The target was a DUF86 domain-containing protein from Pseudomonadota.

Target sequence: MKRHARRVPERIQDVLEAIGNIAADTQGMTEGEFLADGKTQRAVIESLIVMGEAANRIMRMDPGLEQTAPALWQHFRDAYDMRIILTHEYFRVDAALVWATVQHDLPAFKSELLRS

Starting minibinder sequence: MKLLSAEEFLALSPAEAEDVLVKGFLENGIAAYLREVGKKFRKDVAEMLGISSDDDLNEAIDTDPKLVEFRETFRRAYKRGLEERDAARAAAQ

Computed backbone of the complex, before any changes:
């Protein structure tokens, strides 16, 4: 029996891997160090884009998650919205904005992923 | 959601614009509001300046003093929105 749900764990692992890569890339950094480090900024932005695409795939494969795990669903929505922001240049992307997103969103997102 | 134009935002003081943005983030969702206000602001600035090239628009956004000031205001508002959301979530636990 083939279902979209059988591939959801792979996409969740993609999200967890992206979170882990960001944590590793920013380990021990202050905000000031991140703002001065274009190489790390580009790596973090790429991981956020990968994360948002994986989140979008999860939502398309298992739309029932909106009802059964609404907090986690909101994290997927936010991750996808961030990917759209980062790839479409709707507003000039700012490293301080990226840093704030990473610090304030990713720990809670990881926690919700592991609880599910 | 209520979206001010770029002209309306640029007519506000930085403190007033920051407060409008924070309210927008908290009422509509941080990422959703960021995407929609960003989309409208960029479109409005391109029209105001008569710029159709993304590279030229990015340069204007990076160098025009009023747009630089608004980016600083926006950065502060985004950080405040995240902090206030997180504080509200912690208080509800």
């Amino acid at each position: 029996m083939k279902r979209h749900a059988r591939r959801v764990p792979e996409r969740i692992q993609d999200v967890l891997e992206a979170i882990g890569n960001i944590a590793a890339d920013t380990q021990g950094m202050t905000e000031g160090e991140f703002l001065a480090d274009g190489k790390t900024q580009r790596a973090v932005i790429e991981s956020l884009i990968v994360m948002g695409e994986a989140a979008n795939r999860i939502m398309r494969m298992d739309p029932g998650l909106e009802q059964t795990a609404p907090a986690l669903w909101q994290h997927f929505r936010d991750a996808y919205d961030m990917r759209i922001i980062l790839t479409h240049e709707y507003f000039r992307v700012d490293a301080a904005l990226v840093w704030a997103t990473v610090q304030h969103d990713l720990p809670a997102f990881k926690s919700e992923l592991l609880r599910s | 959601m209520k979206l001010l134009s770029a002209e309306e935002f640029l007519a506000l003081s930085p403190a007033e614009a920051e407060d409008v943005l924070v309210k927008g983030f908290l009422e509509n969702g941080i990422a959703a509001y960021l995407r929609e206000v960003g989309k409208k602001f960029r479109k409005d600035v391109a029209e105001m300046l008569g710029i159709s090239s993304d590279d030229d628009l990015n340069e204007a956004i990076d160098t025009d003093p009023k747009l630089v000031e608004f980016r600083e205001t926006f950065r502060r508002a985004y950080k405040r929105g995240l902090e206030e959301r997180d504080a509200a979530r912690a208080a509800a636990q």

All complex structures were predicted, and every effect on binding was computed from their interfaces rather than measured.

## Design 1: L34→S

The replacement L34→S ranked lower than the starting binder, which remained the template. In binder helix 3, L34 had packed against target I85 and L97, whereas serine only grazed I85. Elsewhere, binder R75 reached target L97 and binder K79 formed a salt bridge with target E31, but binder R42 lost its hydrogen bond to the backbone of target E89. A small polar side chain probably left the hydrophobic patch poorly covered.

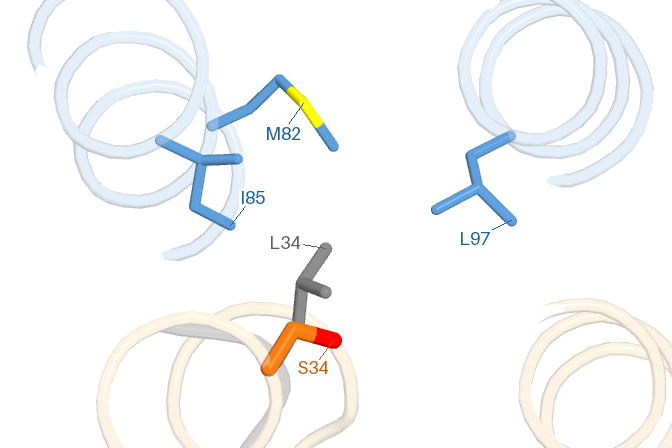
L34→S, with the old side chain in gray, the new one in orange and target M82, I85 and L97 in blue. Dashes in these pictures mark polar contacts in a single prediction; only those that persist from model to model count as bonds in the text.

## Design 2: A31→I + D86→E

Predicted binding was reduced by A31→I + D86→E. In helix 3, isoleucine extended alanine's contact with target D78 to D81 and M82. In helix 5, glutamate gave up the hydrogen bond that aspartate had made to target H104 and scarcely met that residue. Either nonpolar bulk beside two carboxylates or the missing hydrogen bond could have been responsible.

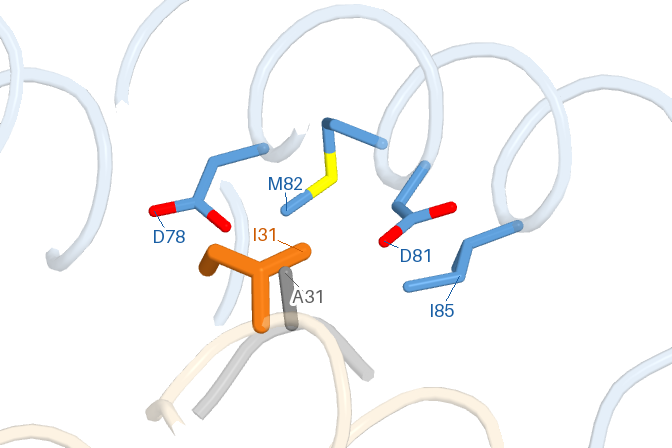
A31→I beside target D78, D81, M82 and I85.

## Design 3: G38→S + Y78→F

The design carrying G38→S + Y78→F ranked far worse than the template. Binder G38, in helix 3, had lain at the edge of target Y90 and F91. Binder Y78, in helix 5, had rested on target L97 and A100 and hydrogen-bonded to T101. No reliable complex was predicted, so possible crowding at position 38 could not be separated from removal of the tyrosine hydroxyl.

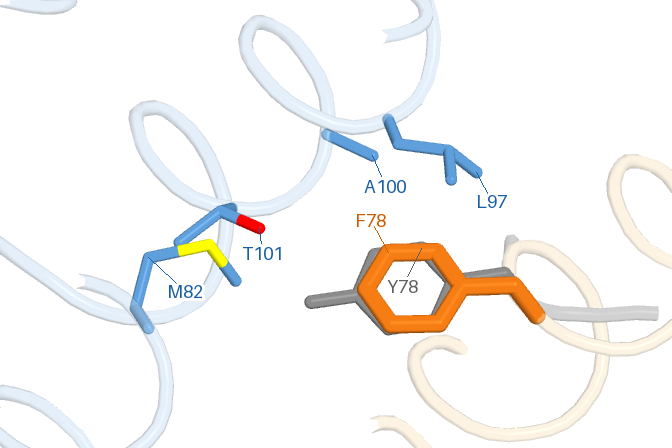
Y78→F with target M82, L97, A100 and T101.

## Design 4: A31→R + Y78→L

With A31→R + Y78→L, predicted binding was greatly reduced. Arginine spread across target D78, D81, M82 and I85, adding a hydrogen bond to the D78 backbone and a salt bridge to D105. Leucine at position 78 kept target L97 but lost both A100 and the hydrogen bond to T101, and binder R71 no longer packed against target R92. The arginine's added contacts may have failed to offset the loss of tyrosine, or may have carried a cost of their own.

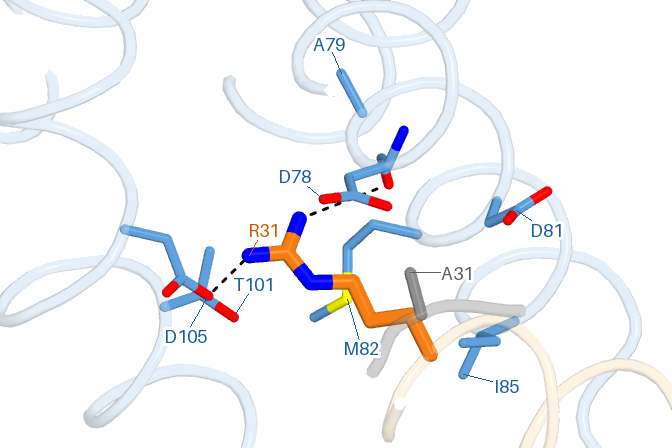
A31→R among target residues including D78, D81, M82, I85 and D105.

## Design 5: R71→A

R71→A, in helix 5, ranked much lower. Arginine had lain against target F91 and R92 and formed a salt bridge with D94. Alanine retained only F91, and binder R75 also lost contact with target A96. Although the replacement removed a positive charge from beside target R92, the lost packing and ion pair appeared to outweigh any relief of repulsion.

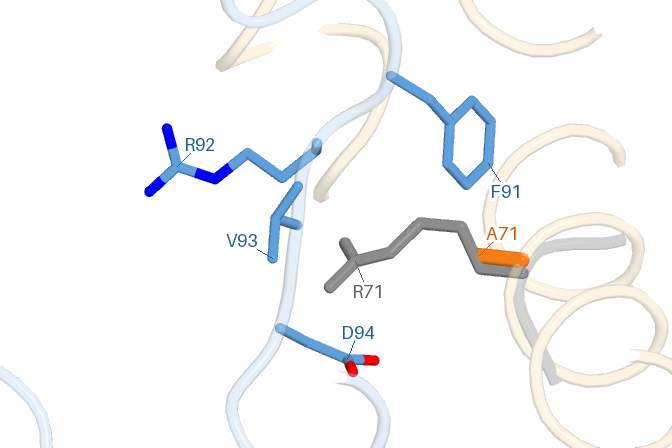
R71→A next to target F91, R92, V93 and D94.

## Design 6: L82→H

A large reduction in predicted binding followed L82→H. Leucine, in helix 5, had packed against target A100 and H104, and the histidine variant could not be placed on the target with confidence. The polar imidazole was presumably a poor substitute for a hydrocarbon side chain against the methyl group of target A100.

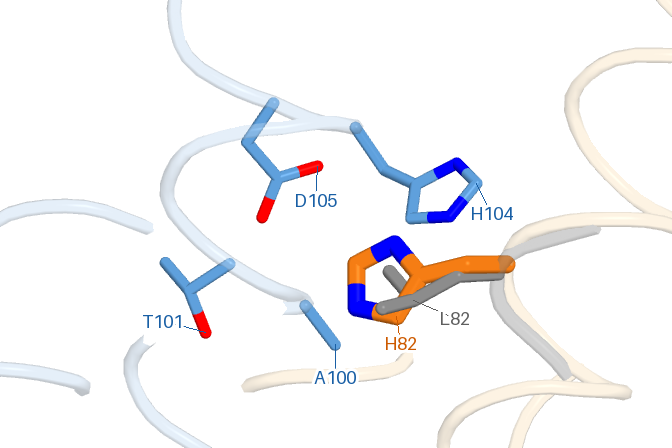
L82→H facing target A100, T101, H104 and D105.

## Design 7: L82→E + E83→N

The adjacent helix 5 replacements L82→E + E83→N ranked far below the template. Binder E83 had only brushed target H104, while L82 had sat against both A100 and H104. The prediction gave no dependable binding mode. Burying a carboxylate near target A100 and the acidic D105 would plausibly be costly, although a contribution from the asparagine could not be excluded.

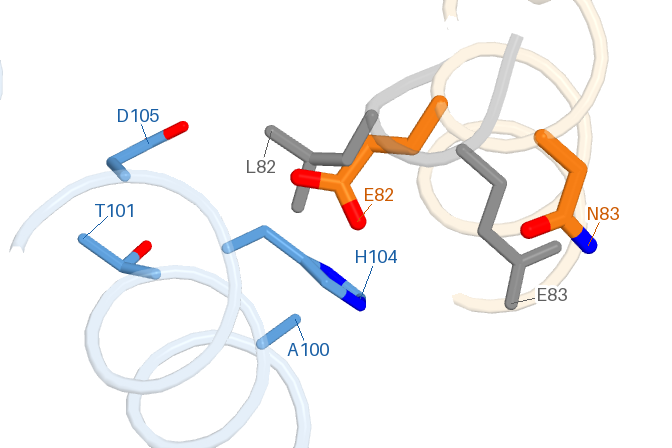
L82→E + E83→N with target A100, T101, H104 and D105.

## Design 8: I30→Q + K39→E

Predicted binding was improved by I30→Q + K39→E, and this design became the template. Both positions lay in helix 3. Neither isoleucine nor glutamine at position 30 made a consistent contact with the target. Lysine at position 39 had packed against target Y90, whereas glutamate only skimmed H88.

The binder also shifted on the target. Binder A31 moved from target D78 to D81, binder R85 gained a salt bridge with target D78, and binder R42 came near the like-charged target R92. The salt bridge from binder R35 to target D81 was lost, as was the packing of binder F41 against target F91. These mixed changes did not clearly explain the gain, and neither replacement could be credited alone.

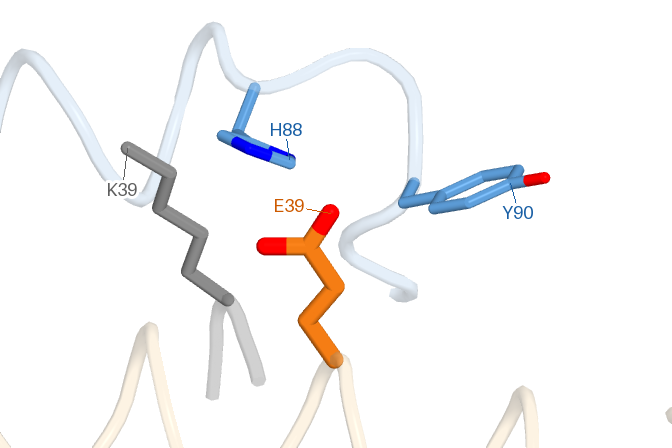
K39→E near target H88 and Y90.

## Design 9: A31→N

On the new template, A31→N ranked far worse. Asparagine kept alanine's contact with target D81 and added Y80, along with a backbone hydrogen bond to D81. The binder shifted, however: its R42 left target R92 for Y90, and its F74 and R75 lost target L97 and A96, respectively. A larger residue at position 31 seemed to gain local contacts at the expense of the seating of helix 5.

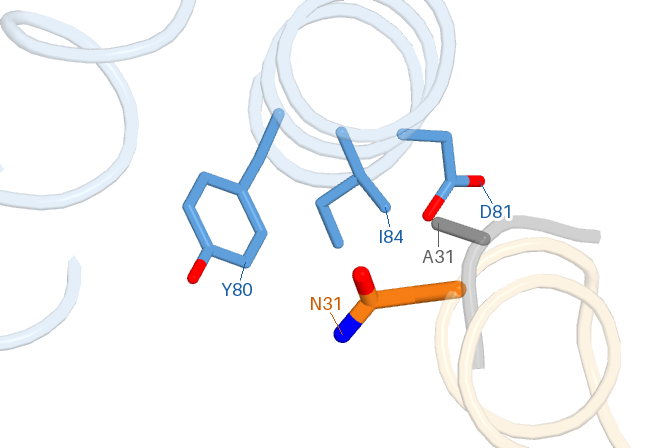
A31→N with target Y80, D81 and I84, the old binder being superposed on the new pose.

## Design 10: E39→D

E39→D sharply reduced predicted binding. The template's glutamate had made only marginal contact with target H88, yet shortening it by one methylene left no trustworthy model of the complex. The contacts did not account for this. Negative charge alone was evidently insufficient, and the lower helix propensity of aspartate may have unsettled helix 3.

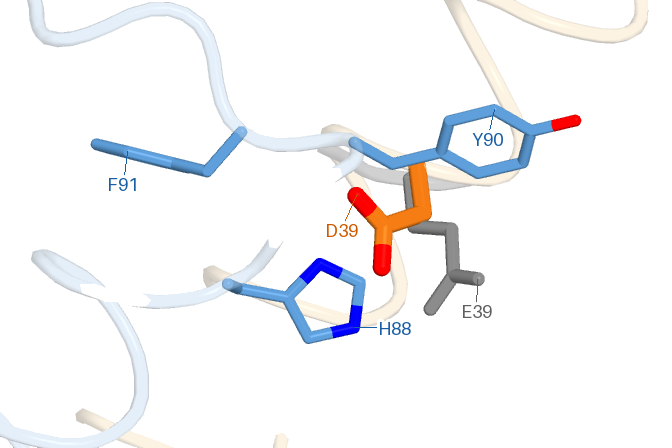
E39→D superposed on the template's pose, with target H88, Y90 and F91.

## Design 11: R75→Y

The helix 5 replacement R75→Y ranked much worse than the template. Arginine had paired with target D94 and packed against A96. Tyrosine instead hydrogen-bonded to D94 and leaned on L97. New hydrogen bonds joined binder R42 to the backbone of target Y90 and binder D86 to target H104, but binder F74 lost target L97 and binder R85 lost its salt bridge to target D78. A neutral hydrogen bond was probably an inadequate substitute for the charged pair at target D94.

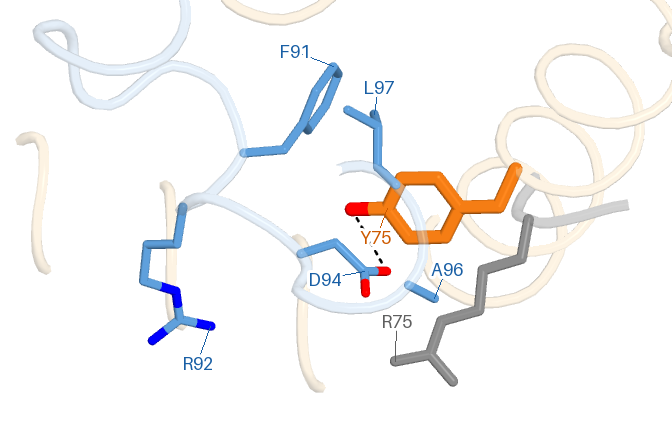
R75→Y alongside target F91, R92, D94, A96 and L97.

## Design 12: L34→I

Predicted binding fell steeply with L34→I. Leucine had spanned target I85, F91 and L97 in this template, but its isomer reached only I85, while binder F74 picked up a contact with target F91. Together with the serine result, this suggested that position 34 needed the shape of leucine as well as its hydrophobicity. Isoleucine branches closer to the backbone and puts less bulk at the tip of the side chain.

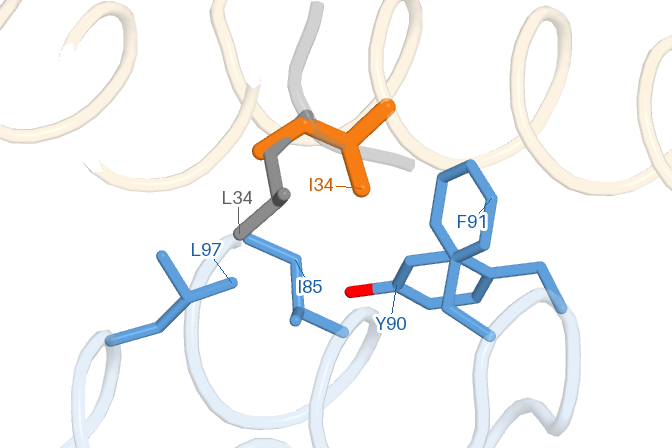
L34→I with target I85, Y90, F91 and L97.

## Design 13: Y78→F

Made on its own, Y78→F ranked lower. Phenylalanine preserved the ring's packing against target L97 and A100 but could not hydrogen-bond to T101. Because the two side chains differ only by a hydroxyl, the comparison pointed to a useful contribution from that bond.

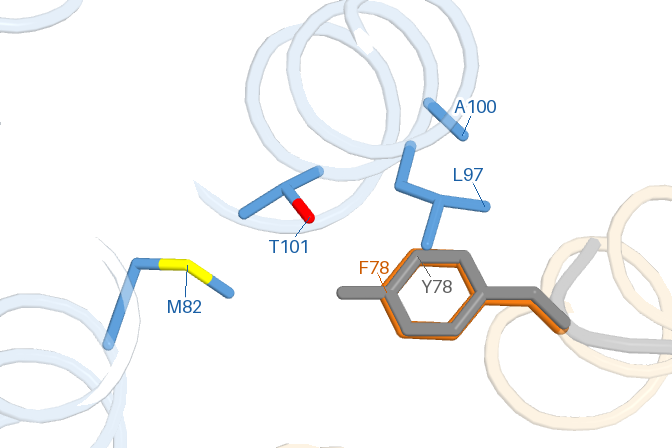
Y78→F beside target M82, L97, A100 and T101.

## Design 14: K79→H + R85→I

The pair K79→H + R85→I, both in helix 5, ranked far lower. Binder K79 had made only glancing contact with target E31, whereas binder R85 had formed salt bridges with target D78 and D105. The variant's placement was uncertain. Removing a positive charge from this acidic patch was a plausible cause, though it was not tested apart from the histidine.

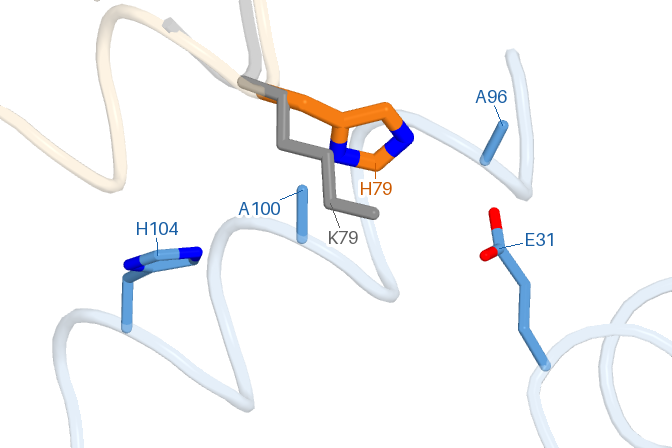
K79→H overlaid on the template's pose, with target E31, A96, A100 and H104.

## Design 15: L82→F

L82→F ranked higher and was carried forward in the template, joining Q30 and E39. Phenylalanine kept leucine's contacts with target A100 and H104 and extended them to T101 and D105. Binder A31 regained target D78, and binder R89 hydrogen-bonded to target H75. Binder R85 and R89 lost their salt bridges to target D78, while binder D86 was no longer close to the like-charged target D105. The broad nonpolar ring probably covered this stretch of target helix more fully, without the cost of burying polar atoms that histidine or glutamate would bring.

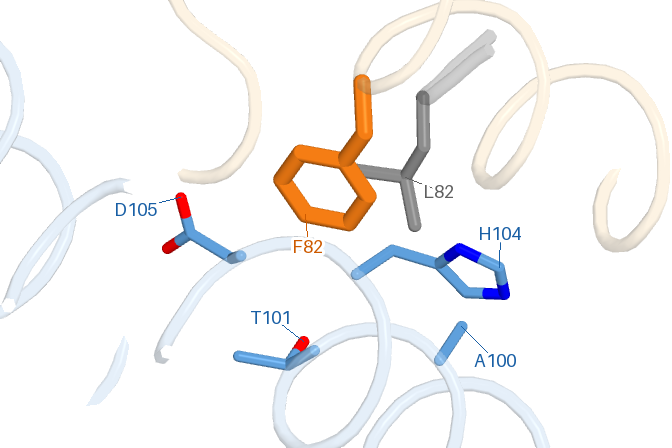
L82→F opposite target A100, T101, H104 and D105.

## Design 16: R42→E + R89→A

Predicted binding was much reduced by R42→E + R89→A. Binder R42, in helix 3, had been close to target R92, so reversing its charge could in principle have turned repulsion into attraction. Alanine at position 89, in helix 5, could not supply arginine's hydrogen bond to target H75. No convincing complex emerged, and the decline could not be assigned to either replacement.

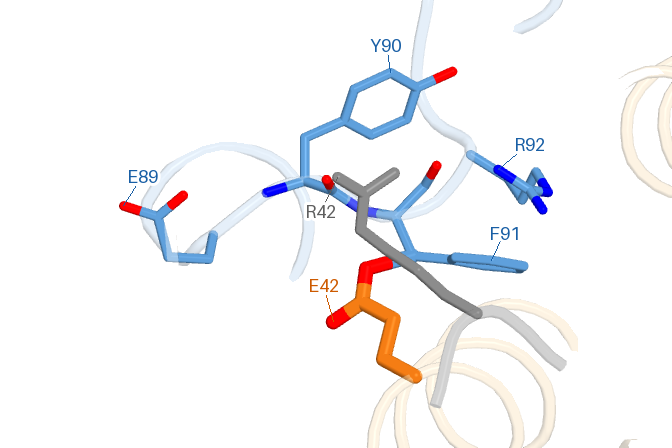
R42→E near target E89, Y90, F91 and R92.

## Design 17: K79→R

The design with K79→R ranked far worse. In this template, lysine had packed against target H104. Arginine formed a salt bridge with target E31 instead, and the hydrogen bond from binder R89 to target H75 disappeared. The charge was conserved, so the penalty may have come from redirecting the side chain away from target H104, with the new ion pair failing to compensate.

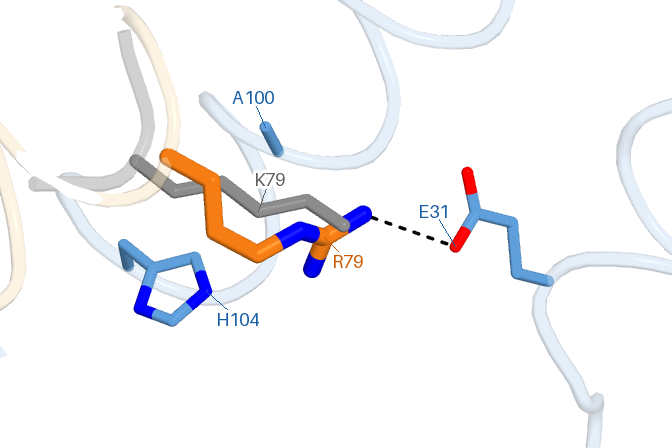
K79→R with target E31, A100 and H104.

## Design 18: R35→M

R35→M strongly reduced predicted binding. In the template, this helix 3 arginine again formed a salt bridge with target D81 while lying against I84 and I85. Methionine offered a long nonpolar chain but no charge, and the variant could not be reliably positioned. The site likely favored a side chain able both to cover the isoleucines and to pair with the aspartate.

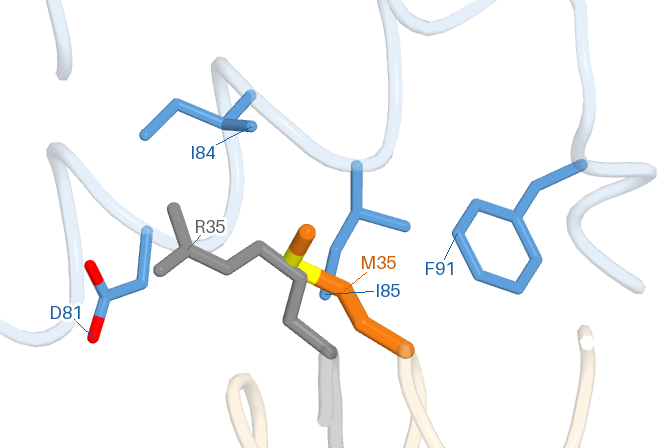
R35→M beside target D81, I84, I85 and F91.

## Final design and preferences of the target

The best binder was design 15, which carried I30→Q + K39→E + L82→F. It ranked far higher than the starting sequence, and its interface was predicted with confidence.

Final sequence: MKLLSAEEFLALSPAEAEDVLVKGFLENGQAAYLREVGEKFRKDVAEMLGISSDDDLNEAIDTDPKLVEFRETFRRAYKRGFEERDAARAAAQ

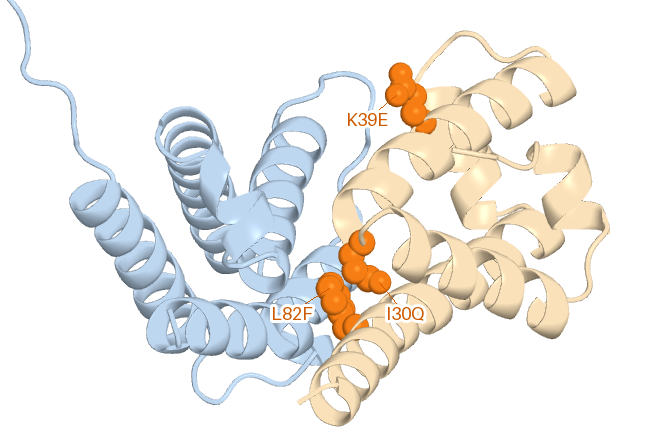
The whole final complex, with the target in pale blue, the binder in pale orange and side chains that differ from the start as orange spheres.

The predictions favored a closely fitted nonpolar center presented by binder helices 3 and 5. It comprised leucine at position 34 across target I85 and L97, phenylalanine at 74 on L97, tyrosine at 78 on L97 and A100 with its hydroxyl bonded to T101, and phenylalanine at 82 over A100, T101, H104 and D105. Around this center, they favored arginines facing the target's aspartates: binder R35 with D81, R75 with D94 and R85 with D105. Binder D62, in helix 4, paired with target R92 but was never varied. Arginine was preferred to alanine at binder position 71, and lysine to arginine at 79. Binder Q30 and E39 were favored as a pair despite making little direct contact.

The models argued against shortened or β-branched residues at binder position 34, polar residues at 82, aspartate at 39, loss of the hydroxyl at 78 and removal of the salt-bridging arginines. Position 31 appeared best left as alanine, although only asparagine was tested there alone. Added contacts often came with a lower rank, so the predictions favored extending the nonpolar surface while keeping the central packing intact.